Interviewer: The target is a bacterial winged helix-turn-helix transcriptional regulator: MALRVVFPTKSSGAADRCAREILETVPLVMRVVRAEMRRQGALVVSVPQFRALAFVERHPGVSLAGVAEHLGVTAPTASTIVDRLVRRGLVGRVPDPEERRRVVLSLTPAGGRLFARLRARARRQVATRLEGASAADLRKVTAALAVLDRLFREEARVIG

The starting binder is a nanobody, numbered sequentially along its chain: QVQLQESGGGLVQAGGSLRVSCAASGRPLSVYIAAWFRQAPGKEREFLAAMGGYTNTDYGDSVRGRFTISRDYAKNSVDLQLDGLRPEDTAVYYCAAGRGGYRRGRERSYTYWGQGTQVTVSS

Folding the sequences together gives this model.
Amino acid sequence: MALRVVFPTKSSGAADRCAREILETVPLVMRVVRAEMRRQGALVVSVPQFRALAFVERHPGVSLAGVAEHLGVTAPTASTIVDRLVRRGLVGRVPDPEERRRVVLSLTPAGGRLFARLRARARRQVATRLEGASAADLRKVTAALAVLDRLFREEARVIG
Amino acid sequence: QVQLQESGGGLVQAGGSLRVSCAASGRPLSVYIAAWFRQAPGKEREFLAAMGGYTNTDYGDSVRGRFTISRDYAKNSVDLQLDGLRPEDTAVYYCAAGRGGYRRGRERSYTYWGQGTQVTVSS
Repeated sequence: MALRVVFPTKSSGAADRCAREILETVPLVMRVVRAEMRRQGALVVSVPQFRALAFVERHPGVSLAGVAEHLGVTAPTASTIVDRLVRRGLVGRVPDPEERRRVVLSLTPAGGRLFARLRARARRQVATRLEGASAADLRKVTAALAVLDRLFREEARVIG
Repeated sequence: QVQLQESGGGLVQAGGSLRVSCAASGRPLSVYIAAWFRQAPGKEREFLAAMGGYTNTDYGDSVRGRFTISRDYAKNSVDLQLDGLRPEDTAVYYCAAGRGGYRRGRERSYTYWGQGTQVTVSS
């Protein structure tokens, strides 16, 4: 027997219906974000570069392997993306304090400022689509997202 | 090794504000998740706030909306703005830094700790 046994869950009807709604709705929101990044990307950063900045911003001290896993790309591809960000002074490579041969990643101050501006622009585009919603509906959406954040924040796992 | 030093504590009237600051030396704080905790006499250490890079923040329920964490990368520091202070906020406030953990509210997620700064809120 493995270290962990998985039991069938009880009814998944409500969870399955909710998951379907998430899978159908979230991409609509992300399309708005991706369109904004495409409009700005040729002048600022590409979508993969933005995703890398976002991940390093959330996980200071992450390895290149961690970036590759997050982006769903090969290590050489992640290396190319990160190298471009480093050459632009947006990401720094720092020796791992606990494993000298290892290098970890963080945003530079310039990278942090750029990411904050890009995030703010994307947020404004999403906010424009929300302008027709009532205050009550916005509170419902915000509450629902807090639940999702709690449920999915703990799903970051060791891949390996 | 990173070394952390808190400052900005003191005595304040209820309803007042303070800003506590944590300066890091030895290593850039930018490669760590930075956090603030506090401990009142006879109580366990309580999570207040944590910050990843520039905008990624988490707050403890008791201080959400009243306290604000921020970083200054040029000064290699992390600050906590304490607003709407109450006598029950009286405690020693500790800065912490850690790597890799996703449970930011837990003490064991943080390897490095400052010596703390006293905040006292009077009636």

Where do they meet?

Designer: CDR2 lies against the target's helical Glu57 and Arg58. CDR1 touches target Pro60, Val94 and Pro97, while CDR3 reaches His59, Asp96 and Glu154. All structures and outcomes here are computed, not measured.

Interviewer: Each trial modifies the parent, the best design so far. What is your verdict on the binder substitution p.Asn56Arg?

Designer: Unfavourable; predicted binding falls. Asn56 hydrogen-bonds through its backbone to target Glu57 and rests against Arg58. The variant has no reliable pose, perhaps because the two arginines repel.

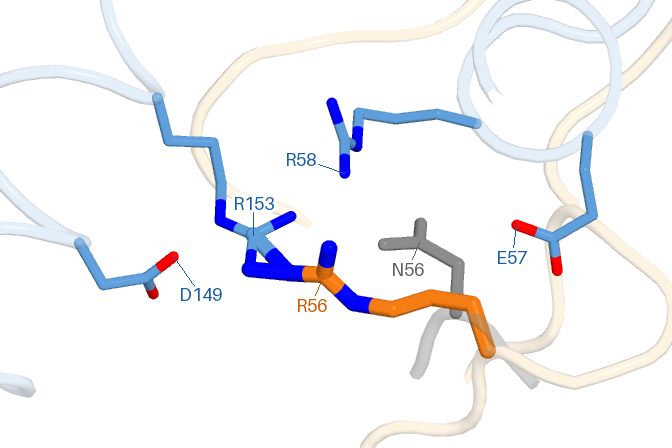
Substitution p.Asn56Arg near target Glu57 and Arg58, with the old side chain gray, the new one orange and target residues blue. Throughout, dashed lines are the polar contacts of just the one model drawn; the description keeps to bonds found in a majority of the models.

Interviewer: Would p.Asn56Met/p.Tyr102Trp mature affinity?

Designer: Yes, predicted affinity rises, making this the parent. Met56 keeps the backbone bond and adds packing against target Glu57. In CDR3, Trp102 trades tyrosine's contact with target His59 for Arg58 and Arg153, plus a backbone bond to Arg58. Both plausibly cover the greasy stems of charged side chains, though this trial cannot divide the credit.

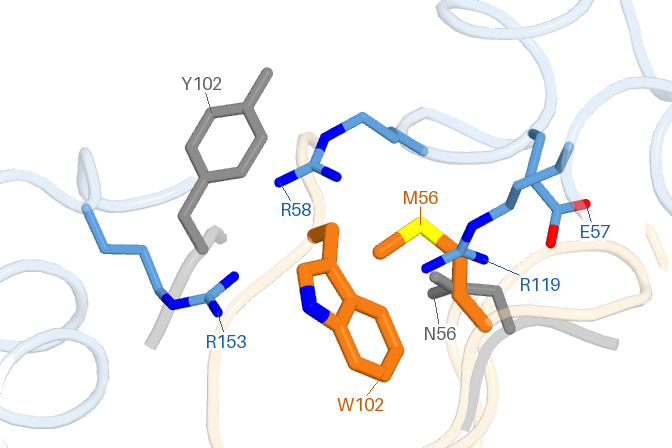
Substitutions p.Asn56Met/p.Tyr102Trp near target Glu57, Arg58 and Arg153, with the old binder laid onto the new pose.

Interviewer: Does p.Met56Asp/p.Arg108Phe lose affinity?

Designer: Yes, in the prediction. Asp56 adds a salt bridge to target Arg58, but Trp102 loses its backbone bond there. Binder position 108 makes no lasting contact either way. Pairing charges apparently isn't enough.

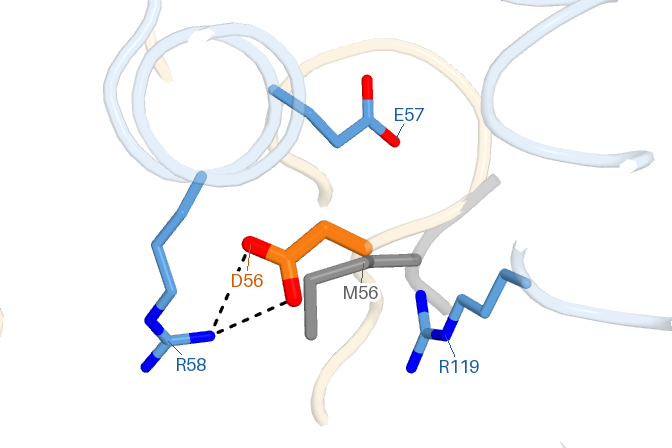
Substitution p.Met56Asp near target Glu57, Arg58 and Arg119.

Interviewer: Is p.Tyr54Phe/p.Arg99Lys expected to enhance or reduce affinity?

Designer: Expected to reduce it. Phe54 still packs well, exchanging target Arg113 for Leu107 through Pro109. Arg99 had salt bridges to target Asp96 and Glu98 and a bond to Gly61's backbone, whereas Lys99 only grazes Gly61. I suspect lysine cannot replace arginine's broad hydrogen-bonding head.

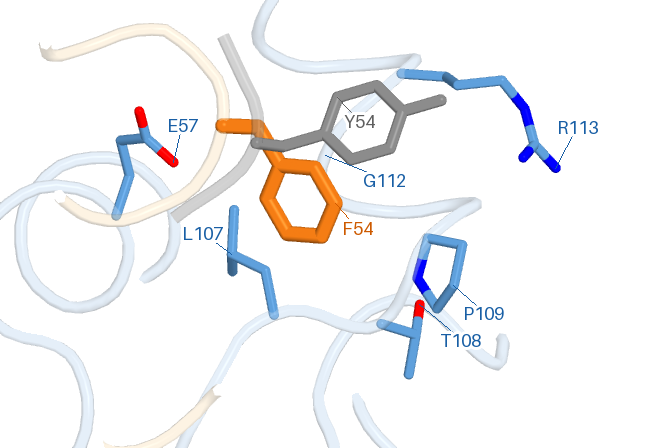
Substitution p.Tyr54Phe near target Leu107, Pro109, Gly112 and Arg113.

Interviewer: Is p.Gly52Lys/p.Arg99Tyr tighter or looser than the parent?

Designer: Far looser in the prediction, with no dependable pose. Tyrosine cannot form Arg99's salt bridges, and lysine may crowd the spot where Gly52 skims target Glu57 and Pro60. Either could be responsible.

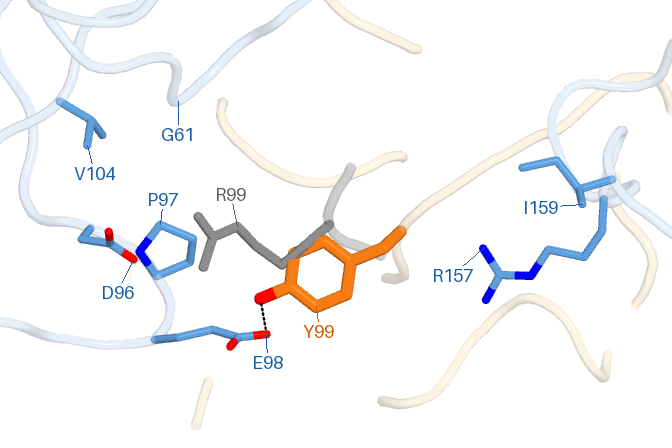
Substitution p.Arg99Tyr near target Gly61, Asp96 and Glu98.

Interviewer: Your verdict on p.Val31Trp/p.Tyr112Arg?

Designer: Unfavourable; modelled binding drops. In CDR1, Val31 nestles against target Gly61, Val94 and Pro97, while bulky Trp31 reaches only Val94 and Pro95. In CDR3, Arg112 loses tyrosine's hydrogen bond to target Glu98 and forms no salt bridge in return.

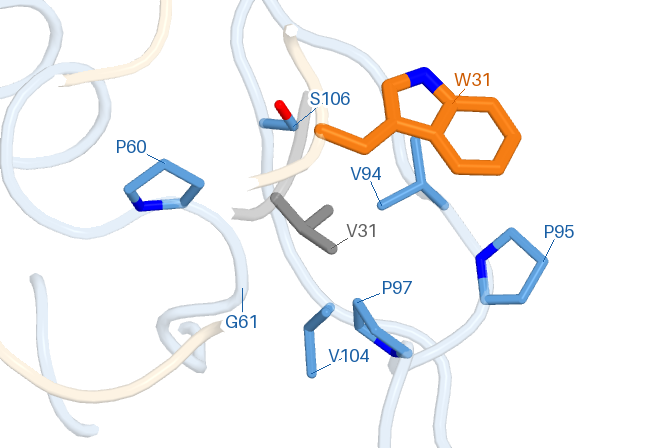
Substitution p.Val31Trp near target Gly61, Val94, Pro95 and Pro97.

Interviewer: Would p.Val31Asn/p.Tyr112Lys mature affinity?

Designer: No, predicted affinity erodes sharply, and no trustworthy pose emerges. Polar asparagine probably suits valine's nonpolar patch poorly, but Tyr112, the partner of target Glu98, is also gone.

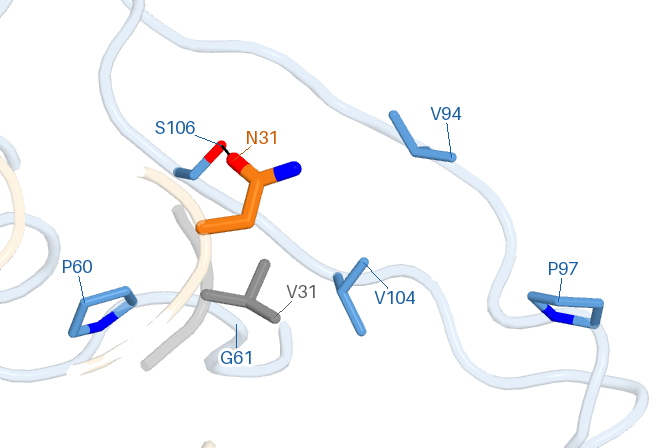
Substitution p.Val31Asn near target Gly61, Val94 and Pro97.

Interviewer: Does p.Arg103Ile/p.Arg108Pro lose affinity?

Designer: No, predicted affinity is about the same, so the parent stays. Binder position 103 moves from target Glu155 and Ala156 to Arg157, which Pro108 merely brushes. This edge of the interface seems tolerant.

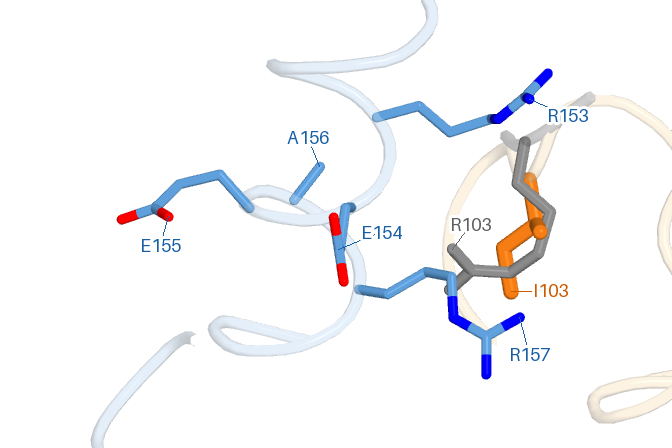
Substitution p.Arg103Ile near target Glu155, Ala156 and Arg157.

Interviewer: Should p.Gly101Tyr enhance or reduce affinity?

Designer: It is expected to enhance it, and becomes the parent. Gly101 scarcely reaches target Arg58 and His59; tyrosine packs against both, and Arg153. Its ring likely fills vacant space, and aromatic faces suit arginine and histidine. Binder Gly53 also gains another bond to target Glu57.

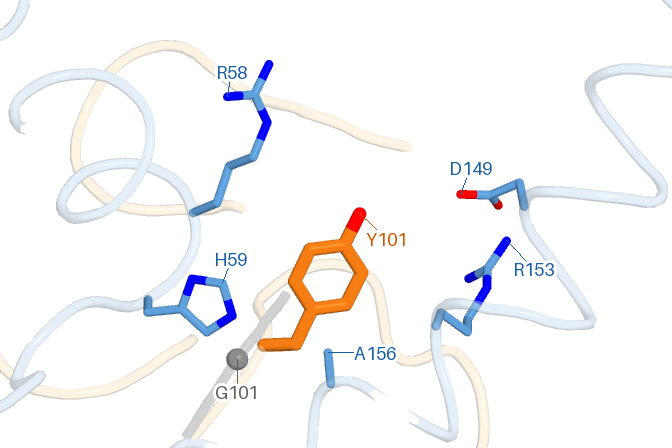
Substitution p.Gly101Tyr near target Arg58, His59 and Arg153.

Interviewer: Tighter or looser with p.Arg27Tyr/p.Gly100Ser?

Designer: Predicted looser. Tyr27 escapes arginine's like-charge encounter with target Arg100, moves its hydrogen bond from Pro97's backbone to Pro95's, and touches Val94. However, Ser100 loses glycine's light contacts around target His59, the pose shifts, and Tyr101 leaves Arg153. Relieving a repulsion need not pay off.

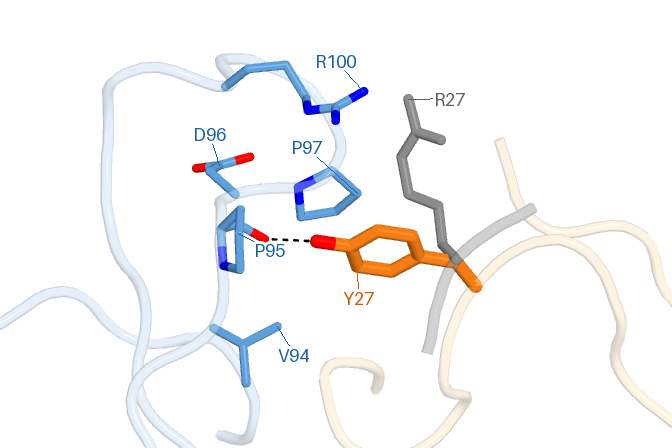
Substitution p.Arg27Tyr near target Val94, Pro95, Pro97 and Arg100.

Interviewer: And your verdict on p.Met56Asn?

Designer: Strongly unfavourable; predicted binding plunges. In this parent, Met56 lies against target Glu57, Phe115 and Arg119. Asparagine keeps Glu57 but swaps the others for Arg58, and the pose moves. This lone reversion shows that methionine matters here, probably for its nonpolar reach.

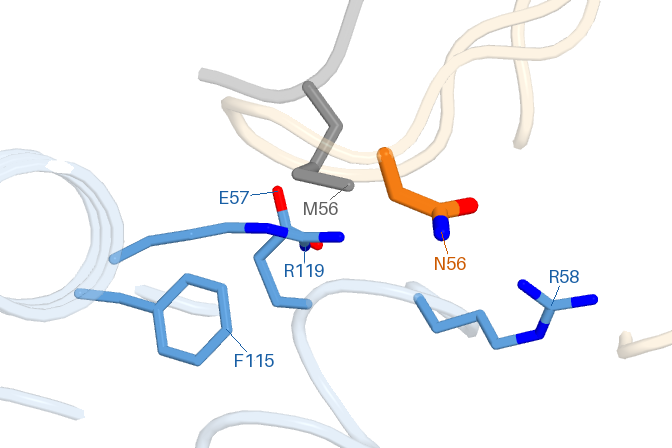
Substitution p.Met56Asn near target Glu57, Arg58, Phe115 and Arg119.

Interviewer: Would p.Tyr101Leu mature affinity?

Designer: No, computed affinity falls steeply. Leucine retains target His59 but loses Arg58 and Arg153, while binder Met56 slips off Phe115 and Arg119. A flat ring seems to offer what a branched hydrophobic group cannot.

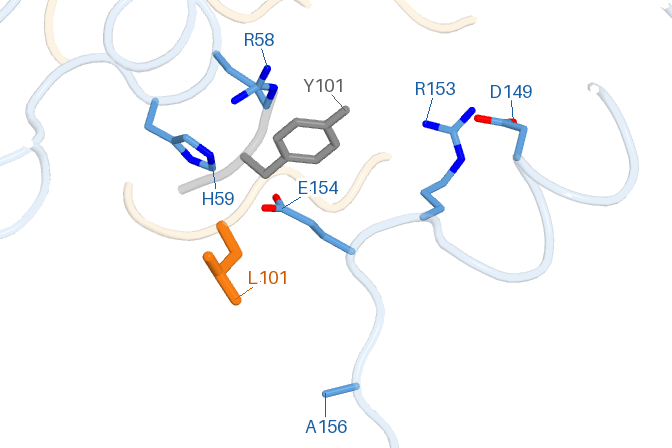
Substitution p.Tyr101Leu near target Arg58, His59 and Arg153.

Interviewer: Does p.Ile33Pro/p.Gly52Ser lose affinity?

Designer: Yes, the predicted loss is large. Position 33 still meets target Pro60, and position 52 still skims Glu57 and Pro60, so those contacts don't explain it. Backbone strain might, since binder Gly53 and Arg99 also shed hydrogen bonds.

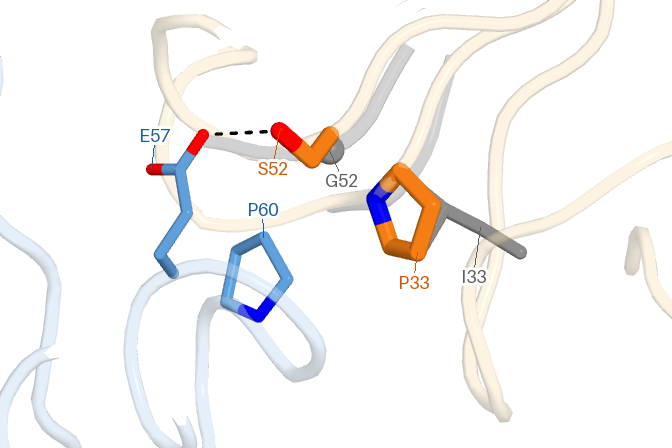
Substitutions p.Ile33Pro/p.Gly52Ser near target Glu57 and Pro60.

Interviewer: Is p.Tyr32Arg enhancing or reducing?

Designer: Expected to be reducing. It exchanges ring packing on target Pro97 for a salt bridge to Glu98. Binder Arg27, Gly53 and Arg99 lose hydrogen bonds, suggesting that the ring helps seat the loops.

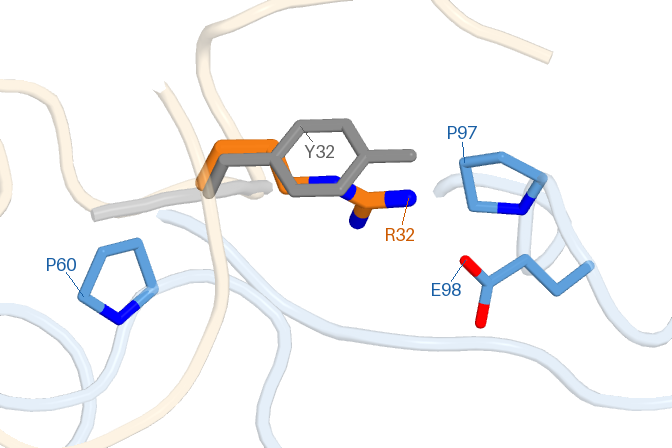
Substitution p.Tyr32Arg near target Pro97 and Glu98.

Interviewer: Is p.Thr55Val/p.Gly105Arg tighter or looser?

Designer: Predicted tighter, so it is carried forward. Val55 keeps the backbone bond to target Glu57 and extends threonine's packing from Ala116 to Phe115 and Arg119. Arg105 leans on target Arg153 despite their like charges, where glycine hardly reached. Meanwhile Met56 leaves Phe115 and Tyr101 leaves Arg153. Replacing a hydroxyl with a methyl plausibly suits this helix face, but neither substitution is tested alone.

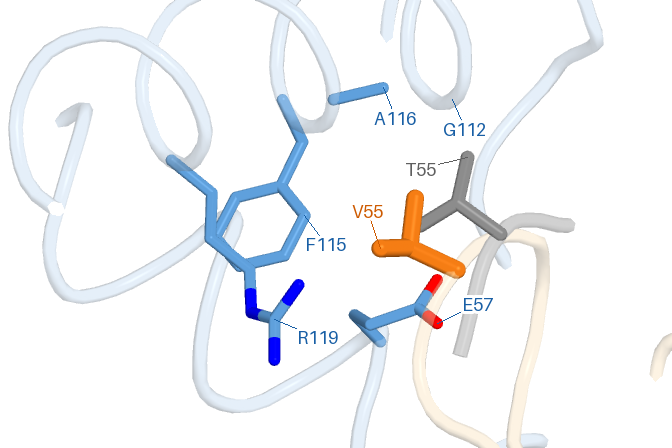
Substitution p.Thr55Val near target Glu57, Phe115, Ala116 and Arg119.

Interviewer: Which design is best overall?

Designer: That one, predicted to bind far better than the start, with a confidently modelled interface. It carries p.Thr55Val/p.Asn56Met/p.Gly101Tyr/p.Tyr102Trp/p.Gly105Arg: QVQLQESGGGLVQAGGSLRVSCAASGRPLSVYIAAWFRQAPGKEREFLAAMGGYVMTDYGDSVRGRFTISRDYAKNSVDLQLDGLRPEDTAVYYCAAGRGYWRRRRERSYTYWGQGTQVTVSS

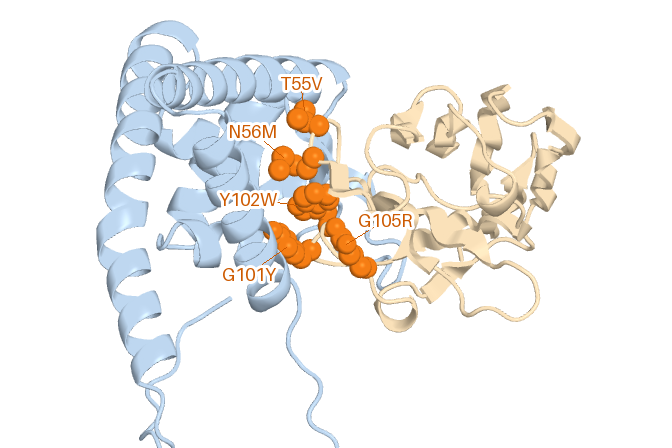
The final complex, with the target pale blue, the binder pale orange and side chains that differ from the start as orange spheres.

Interviewer: What does this target want from a binder?

Designer: The predictions favour a CDR2 whose backbone, from Gly53 to Met56, grips target Glu57, with nonpolar side chains at 55 and 56 toward Phe115, Ala116 and Arg119. They favour aromatics at binder 101 and 102 around target Arg58 and His59, and compact Val31 and aromatic Tyr32 against the Val94 and Pro97 patch. The preferred designs also keep binder Arg99 facing target Asp96 and Glu98, and Tyr112 bonded to Glu98.

They disfavour charged or small polar residues at 56, leucine at 101 and trading Tyr32's packing for a salt bridge. Ile33 and Gly52 look safest left alone, although the evidence comes only from paired substitutions.